# Residue replacements in a nanobody designed against SdhE

The target was the FAD assembly factor SdhE from an unclassified Devosia.

Target sequence: MTAGEEIAIRRKRLRYRAWHRGTKEMDLVLGPFADAHLENYDEAQLDKLEALMNEEDPPLLKWVLRQEEPPAHVDRSFLDLLIADHEARVAR

Starting nanobody, numbered sequentially rather than by an antibody scheme: QVQLQESGGGLVQAGGSLRLSCAASGSISSISVLGWYRQAPGKLRELVAAINSDGFTIYADSVKGRFTISRDNAKNTVYLQMNSLKAEDTAVYYCNALESSGGRIDQYWGQGTQVTVSS

Structure prediction before any mutation:
Amino acid sequence: MTAGEEIAIRRKRLRYRAWHRGTKEMDLVLGPFADAHLENYDEAQLDKLEALMNEEDPPLLKWVLRQEEPPAHVDRSFLDLLIADHEARVAR
Amino acid sequence: QVQLQESGGGLVQAGGSLRLSCAASGSISSISVLGWYRQAPGKLRELVAAINSDGFTIYADSVKGRFTISRDNAKNTVYLQMNSLKAEDTAVYYCNALESSGGRIDQYWGQGTQVTVSS
């Protein structure tokens, strides 16, 4: 398996995880983001997305909706990019 | 507090290119995301592209492959290279900054720069 095939498999796996969170709200936060952006992400960008997807969904949704401050271990600049994408899709 | 100043807008023929610049000044160390939005007459403001402090990017589907966002941290400037311009790209383009500090997210907007694409 080549390095190019390995990253393509990882993108598909992360896209699947993004769409299968168990709630509509979280699917609609992460799924469209993955569909739109993961195709061009390198390993470092996939690591950032995976770290967010490894968080529990109840607190992650509160961070995305700006209802709770994320803890210090969360990559704030990547989370803010996810928030910007989500807010752009839901149109005010 | 952050101040944003756009430049580089103008009139261009369809198929042409423009490069927008947005200079950020003030307390810029806590800016987490810089972005470009656009608003055409009678339409809602929409995200075009954004870039975070680590250089990670997102793009609207309508501009992928044609527009490239980049930043120069030494100049505190974000750029939007717009290629293969279409009439539908005509809009006022706004620079946006997200400042994340102490659990708060503040947004700052520039005054906008007009981009007009003629056929």
């Amino acid at each position: 398996m080549t390095a190019g095939e390995e990253i393509a498999i990882r993108r598909k796996r992360l896209r699947y995880r993004a769409w299968h969170r168990g709630t509509k709200e979280m699917d609609l936060v992460l799924g469209p983001f993955a569909d739109a952006h993961l195709e061009n992400y390198d390993e470092a960008q996939l690591d950032k997305l995976e770290a967010l997807m490894n968080e529990e969904d109840p607190p992650l949704l509160k961070w995305v909706l700006r209802q709770e401050e994320p803890p210090a271990h969360v990559d704030r600049s990547f989370l803010d990019l996810l928030i910007a994408d989500h807010e752009a899709r839901v149109a005010r | 507090q952050v101040q944003l100043q756009e430049s580089g807008g103008g009139l261009v023929q369809a198929g042409g290119s423009l490069r927008l610049s947005c200079a950020a000044s003030g307390s810029i160390s806590s800016i987490s995301v810089l972005g470009w939005y656009r608003q055409a007459p009678g339409k809602l403001r929409e995200l075009v592209a954004a870039i975070n402090s680590d250089g990670f990017t997102i793009y609207a589907d309508s501009v992928k492959g044609r527009f490239t966002i980049s930043r120069d941290n030494a100049k505190n400037t974000v750029y939007l290279q717009m290629n293969s311009l279409k009439a539908e790209d005509t809009a006022v383009y706004y620079c946006n900054a997200l400042e994340s500090s102490g659990g708060r997210i503040d947004q700052y907007w520039g005054q906008g720069t007009q981009v007009t694409v003629s056929s």

All structures and binding outcomes here were predicted by computation, not measured.

## 1. S32N and I58G

The binder with S32N and I58G was expected to bind far less avidly than the starting design, which remained the template. Binder S32, in CDR1, had hydrogen-bonded to target D80, while I58, in CDR2, had rested against target F33, H37, L81 and D85. The variant could not be placed reliably on the target. Stripping a branched hydrophobic side chain from that patch was a plausible cause, although S32N may have contributed.

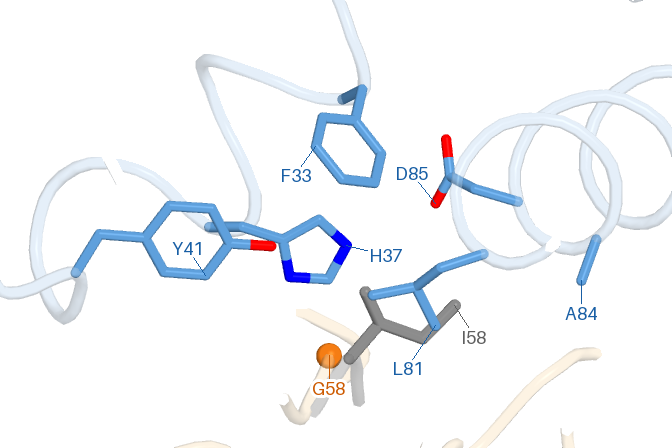
Binder I58G, with the old side chain in gray, the new residue in orange and target residues including F33, H37, L81 and D85 in blue. Only one of the repeated predictions is pictured each time, with dashes for its possible hydrogen bonds; a bond that most other predictions lack is treated as absent in the text.

## 2. A50Q and I58G

The predicted grip of the A50Q, I58G variant was looser than the template's. In CDR2, binder A50 had only grazed target L81, whereas Q50 lay against it and hydrogen-bonded to target H37. G58 kept little of the isoleucine's contact, and the binder shifted, exchanging several contacts elsewhere. Glutamine may have partly filled in for the missing isoleucine, but the pair was dropped.

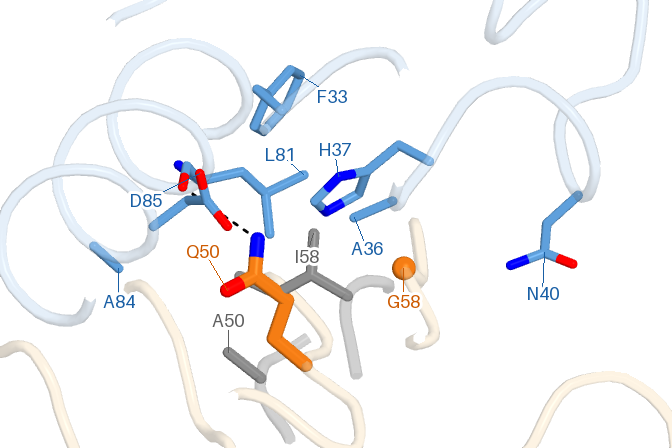
Binder I58G and A50Q beside target F33, A36, H37, L81 and D85.

## 3. F56L and I58Y

The modelled effect of F56L with I58Y on affinity was strongly detrimental. Binder F56, in CDR2, had nestled against target Q45, K48 and F78. With no trustworthy arrangement for the variant, its new contacts were unknown. Leucine may have covered that surface poorly, or tyrosine may have been too bulky for the isoleucine's place. Neither was kept.

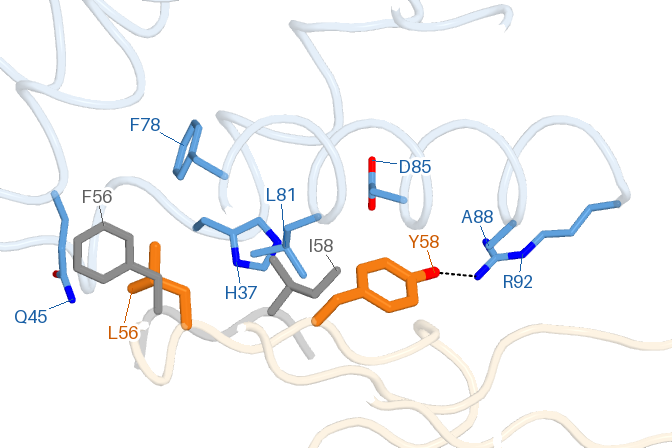
Binder I58Y and F56L with target H37, Q45, F78, L81 and D85.

## 4. S53L and L98I

With S53L and L98I, the binder was predicted to bind more avidly, and it became the template. At CDR2 position 53, a hydrogen bond to target S77 gave way to leucine packing against the same residue. In CDR3, L98 had brushed target D80, and I98 brushed A84 as well. These modest changes did not clearly explain the gain.

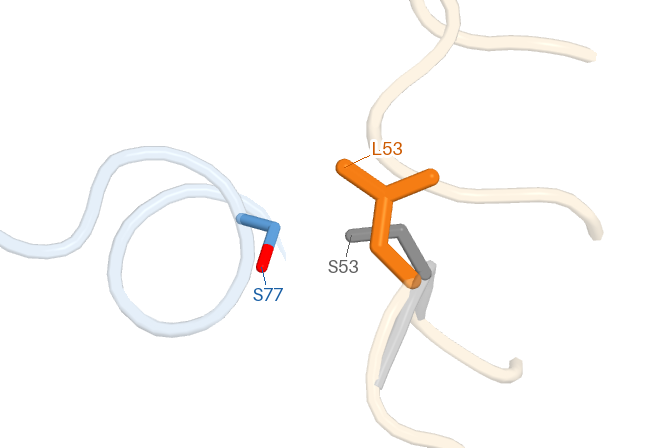
Binder S53L next to target S77.

## 5. N52Q and D54Y

The N52Q, D54Y variant's computed grip was much looser, so the template stood. Binder N52, in CDR2, had hydrogen-bonded to the backbone and side chain of target S77 and leaned on L81. Binder D54 had sat near target D75, another negative charge. Removing that repulsion might have seemed helpful, yet no dependable complex emerged. Glutamine's extra methylene could have misplaced the amide, or the tyrosine could have crowded the loop.

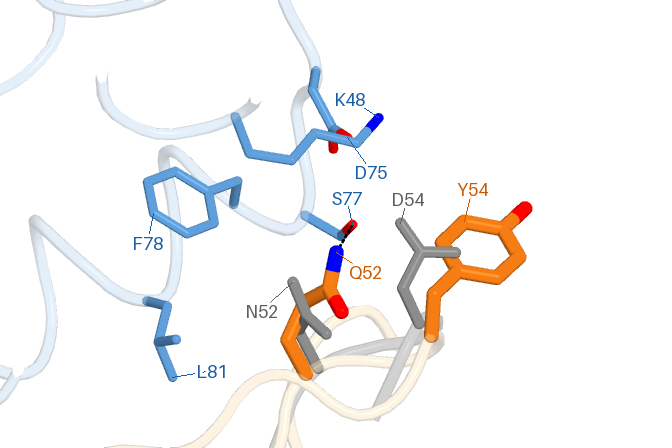
Binder N52Q and D54Y among target K48, D75, S77, F78 and L81.

## 6. N52L

N52L had a severely detrimental effect on predicted affinity and was discarded. Again the binder had no well-defined position on the target. Leucine is close to asparagine in size and shape, but its side chain cannot form hydrogen bonds. This single replacement therefore suggested that the polar bonds to target S77 mattered more than simply filling the space.

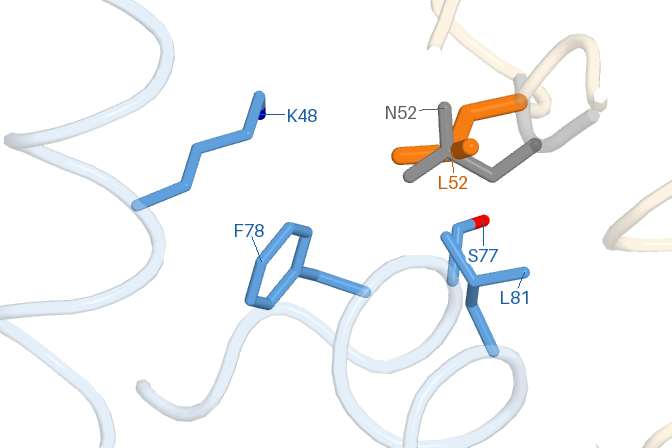
Binder N52L with target K48, S77, F78 and L81.

## 7. V33Y

The binder with V33Y was expected to bind much less avidly than the template. V33, in CDR1, had sat against target D80 and L81, and tyrosine extended that contact to A84. However, binder S32 stopped packing against target D80, and binder T57 lost a backbone hydrogen bond to target Y41, although binder L53 gained one to target S77. The large ring probably disturbed the fit of its surroundings. Valine stayed.

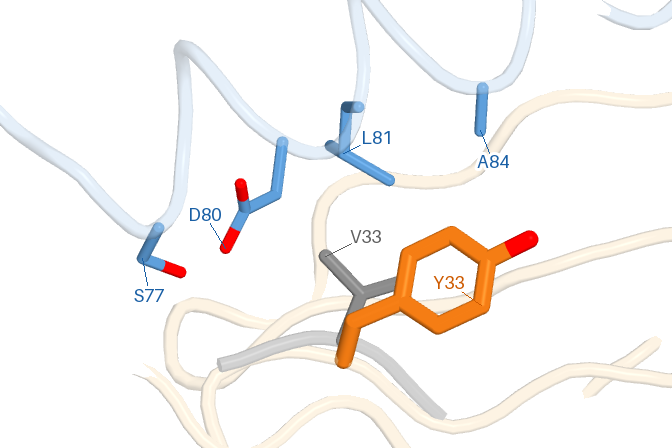
Binder V33Y facing target S77, D80, L81 and A84.

## 8. V33N and R104Q

The modelled grip of the V33N, R104Q variant was far looser, and it too was set aside. Binder N33 hydrogen-bonded to the backbone of target S77 but gave up valine's packing, while binder N52 lost its own bond to that backbone. The S32 and T57 contacts lost with V33Y disappeared again. CDR3 position 104 only skimmed the target with either residue. Together with V33Y, this pointed to a preference for a small nonpolar side chain at position 33.

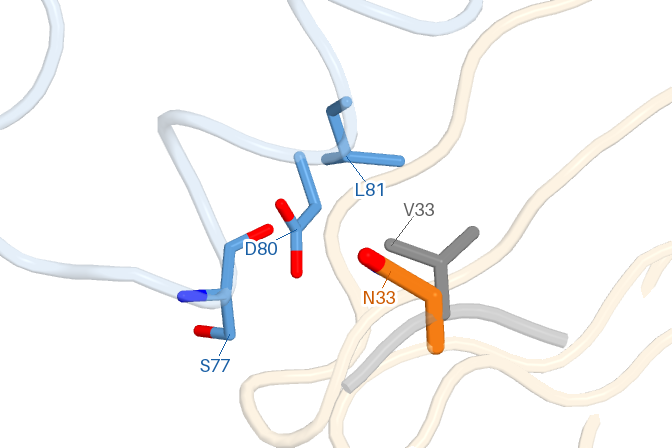
Binder V33N near target S77, D80 and L81.

## 9. I105Y

The computed effect of I105Y on affinity was beneficial, and it entered the template. Binder I105, in CDR3, had touched target R66, and tyrosine kept that contact while reaching I83. Binder S100 also gained a hydrogen bond to target R76, although S32 lost its packing against target D80. An aromatic ring offers a broad face to both arginine and aliphatic side chains, which may explain its advantage here.

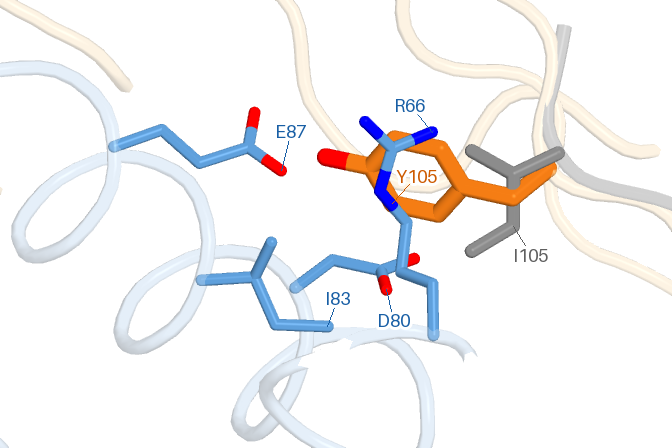
Binder I105Y with target R66, D80, I83 and E87.

## 10. I51M and S100G

The binder carrying I51M and S100G was predicted to bind less avidly than the new template. CDR2 position 51 hardly reached target L81 before or after. In CDR3, glycine removed the hydroxyl of S100 and the hydrogen bonds to target R76 and D80. That loss seemed the likelier cause, and a new salt bridge from binder D54 to target K48 did not rescue the variant.

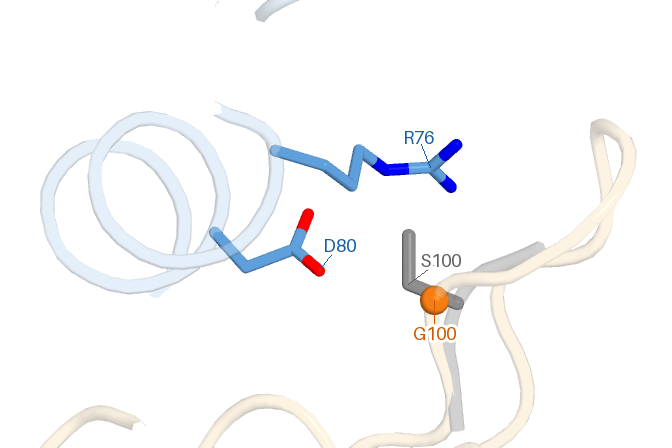
Binder S100G beside target R76 and D80.

## 11. S32Y and S100G

The S32Y, S100G variant's predicted grip was looser as well, leaving the template unchanged. Binder Y32 spread across target R76, S77 and D80 but lacked serine's hydrogen bond to D80. G100 made no lasting contact, and binder Y105 slipped off target I83. Extra aromatic surface apparently could not make up for these losses.

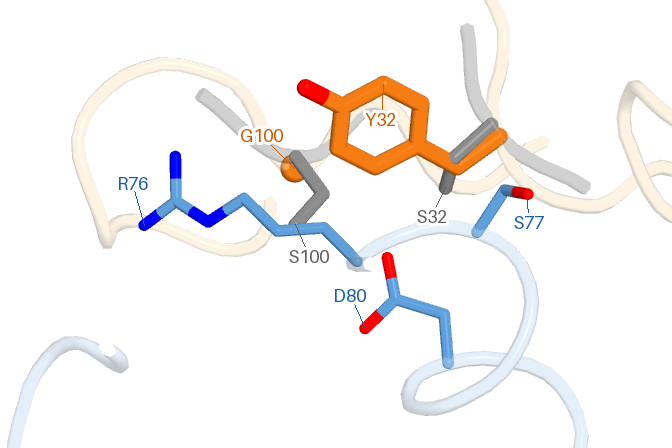
Binder S32Y and S100G around target R76, S77 and D80.

## 12. N52D and Y105W

Together, N52D and Y105W were detrimental to modelled affinity and were not kept. Binder D52 still hydrogen-bonded to the side chain of target S77, but lost the backbone bond and brought a negative charge near target D75. Unlike asparagine, a charged aspartate side chain cannot donate a hydrogen bond. W105 retained tyrosine's contacts, reached target E87 and hydrogen-bonded to D80. The contacts cast more suspicion on N52D, but tryptophan was never tested alone.

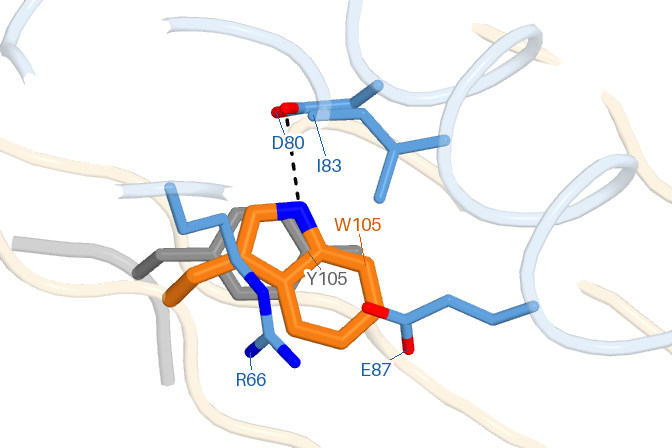
Binder Y105W with target R66, D80, I83 and E87.

## 13. D54S and Y105S

With D54S and Y105S, the binder was expected to bind less avidly, so the template held. Binder S54 removed the like charge near target D75 but scarcely met the target. S105 traded the ring's packing against target R66 and I83 for a hydrogen bond to R76, while binder S100 lost its own bond to that arginine. The result was consistent with a need for bulk at position 105, though D54S may have shared the cost.

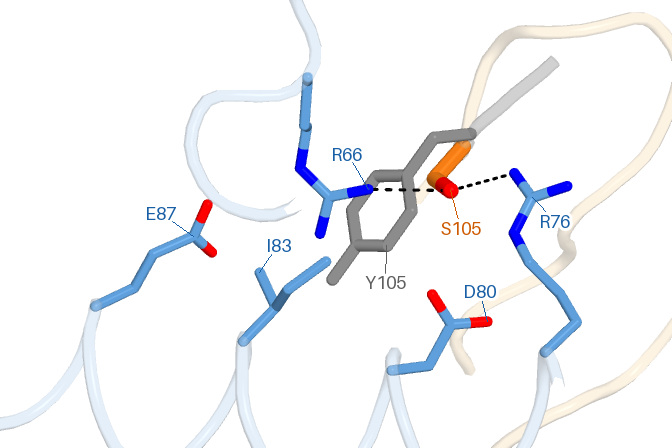
Binder Y105S among target R66, R76, D80, I83 and E87.

## 14. L53S

The L53S variant's computed grip was about as tight as before, and leucine stayed in the template. Restoring the original serine exchanged packing against target S77 for a hydrogen bond, and either seemed to serve. This hinted that L98I had supplied the gain in variant 4, although the template had since acquired Y105.

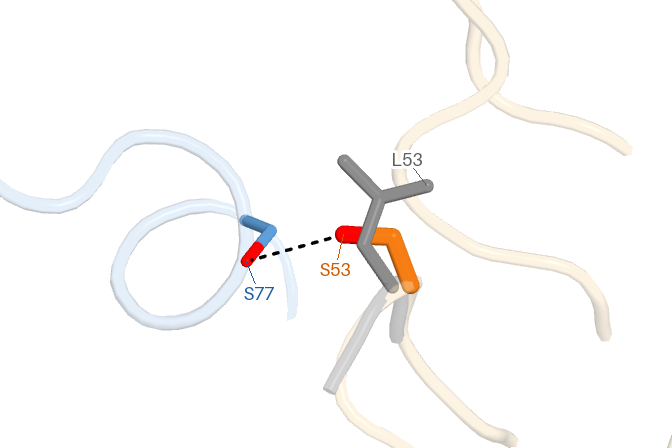
Binder L53S next to target S77.

## 15. F56M and G103R

The predicted effect of F56M with G103R on affinity was beneficial, and both joined the template. Binder M56 kept contact with target Q45, K48 and F78 and reached Y41 in place of A44, perhaps because flexible methionine followed the surface better than a rigid ring. In CDR3, R103 lost glycine's backbone hydrogen bond to target E69 and only grazed it, though their opposite charges may have attracted. New backbone hydrogen bonds linked binder S32 and L53 to target S77, and binder D54 to target Q45. Neither replacement could be credited alone.

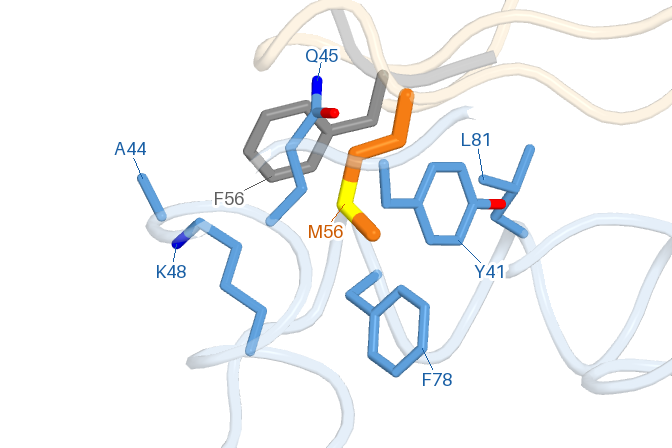
Binder F56M amid target Y41, A44, Q45, K48 and F78.

## 16. S32L and S101E

The binder with S32L and S101E was expected to bind about as avidly as the template, which was retained. Binder L32 gave up serine's hydrogen bonds to target S77 and D80 and lay against R76 and S77. CDR3 position 101 stayed at the fringe of target R76. The bonds from S32 thus appeared replaceable, unless attraction between the new glutamate and that arginine masked their loss.

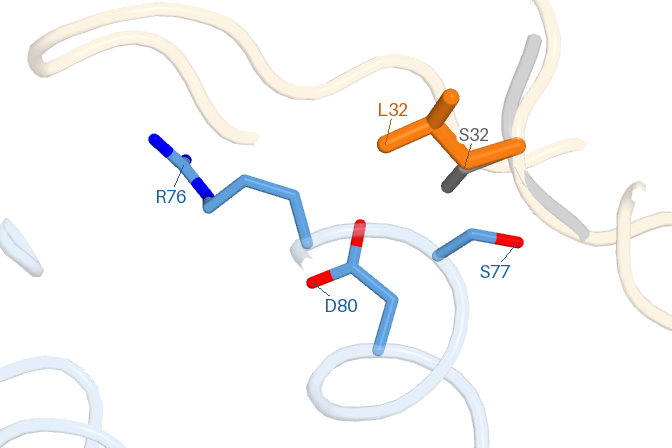
Binder S32L beside target R76, S77 and D80.

## The resulting design and what SdhE favored

The best design was variant 15, which carried S53L, F56M, L98I, G103R and I105Y. It was predicted to bind far better than the starting nanobody, with a confidently modelled interface.

Final sequence: QVQLQESGGGLVQAGGSLRLSCAASGSISSISVLGWYRQAPGKLRELVAAINLDGMTIYADSVKGRFTISRDNAKNTVYLQMNSLKAEDTAVYYCNAIESSGRRYDQYWGQGTQVTVSS

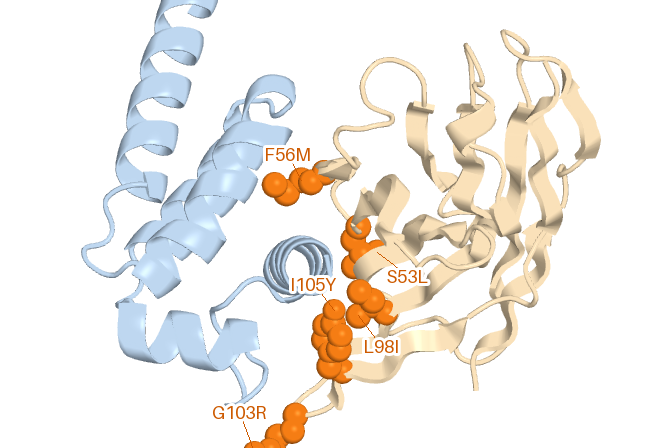
The whole final complex, with the target in pale blue, the binder in pale orange and the side chains that differ from the start as orange spheres.

The predictions favored short polar side chains along the target helix bearing R76, S77 and D80: asparagine at binder position 52 to bond with S77, and probably serine at 100 to bond with R76 and D80. Against target L81, they favored a compact valine at binder position 33 and apparently isoleucine at 58, which also covered target F33 and H37. Tyrosine at 105 suited target R66 and I83, while methionine at 56, tested only alongside arginine at 103, fitted the patch around target Y41 and F78.

Binder position 53 accepted serine or leucine, as position 32 seemed to. The predictions argued against leucine at 52 and tyrosine at 33. Less certainly, because these came in pairs, they also disfavored glutamine or aspartate at 52, asparagine at 33, glycine or tyrosine at 58, glycine at 100 and serine at 105.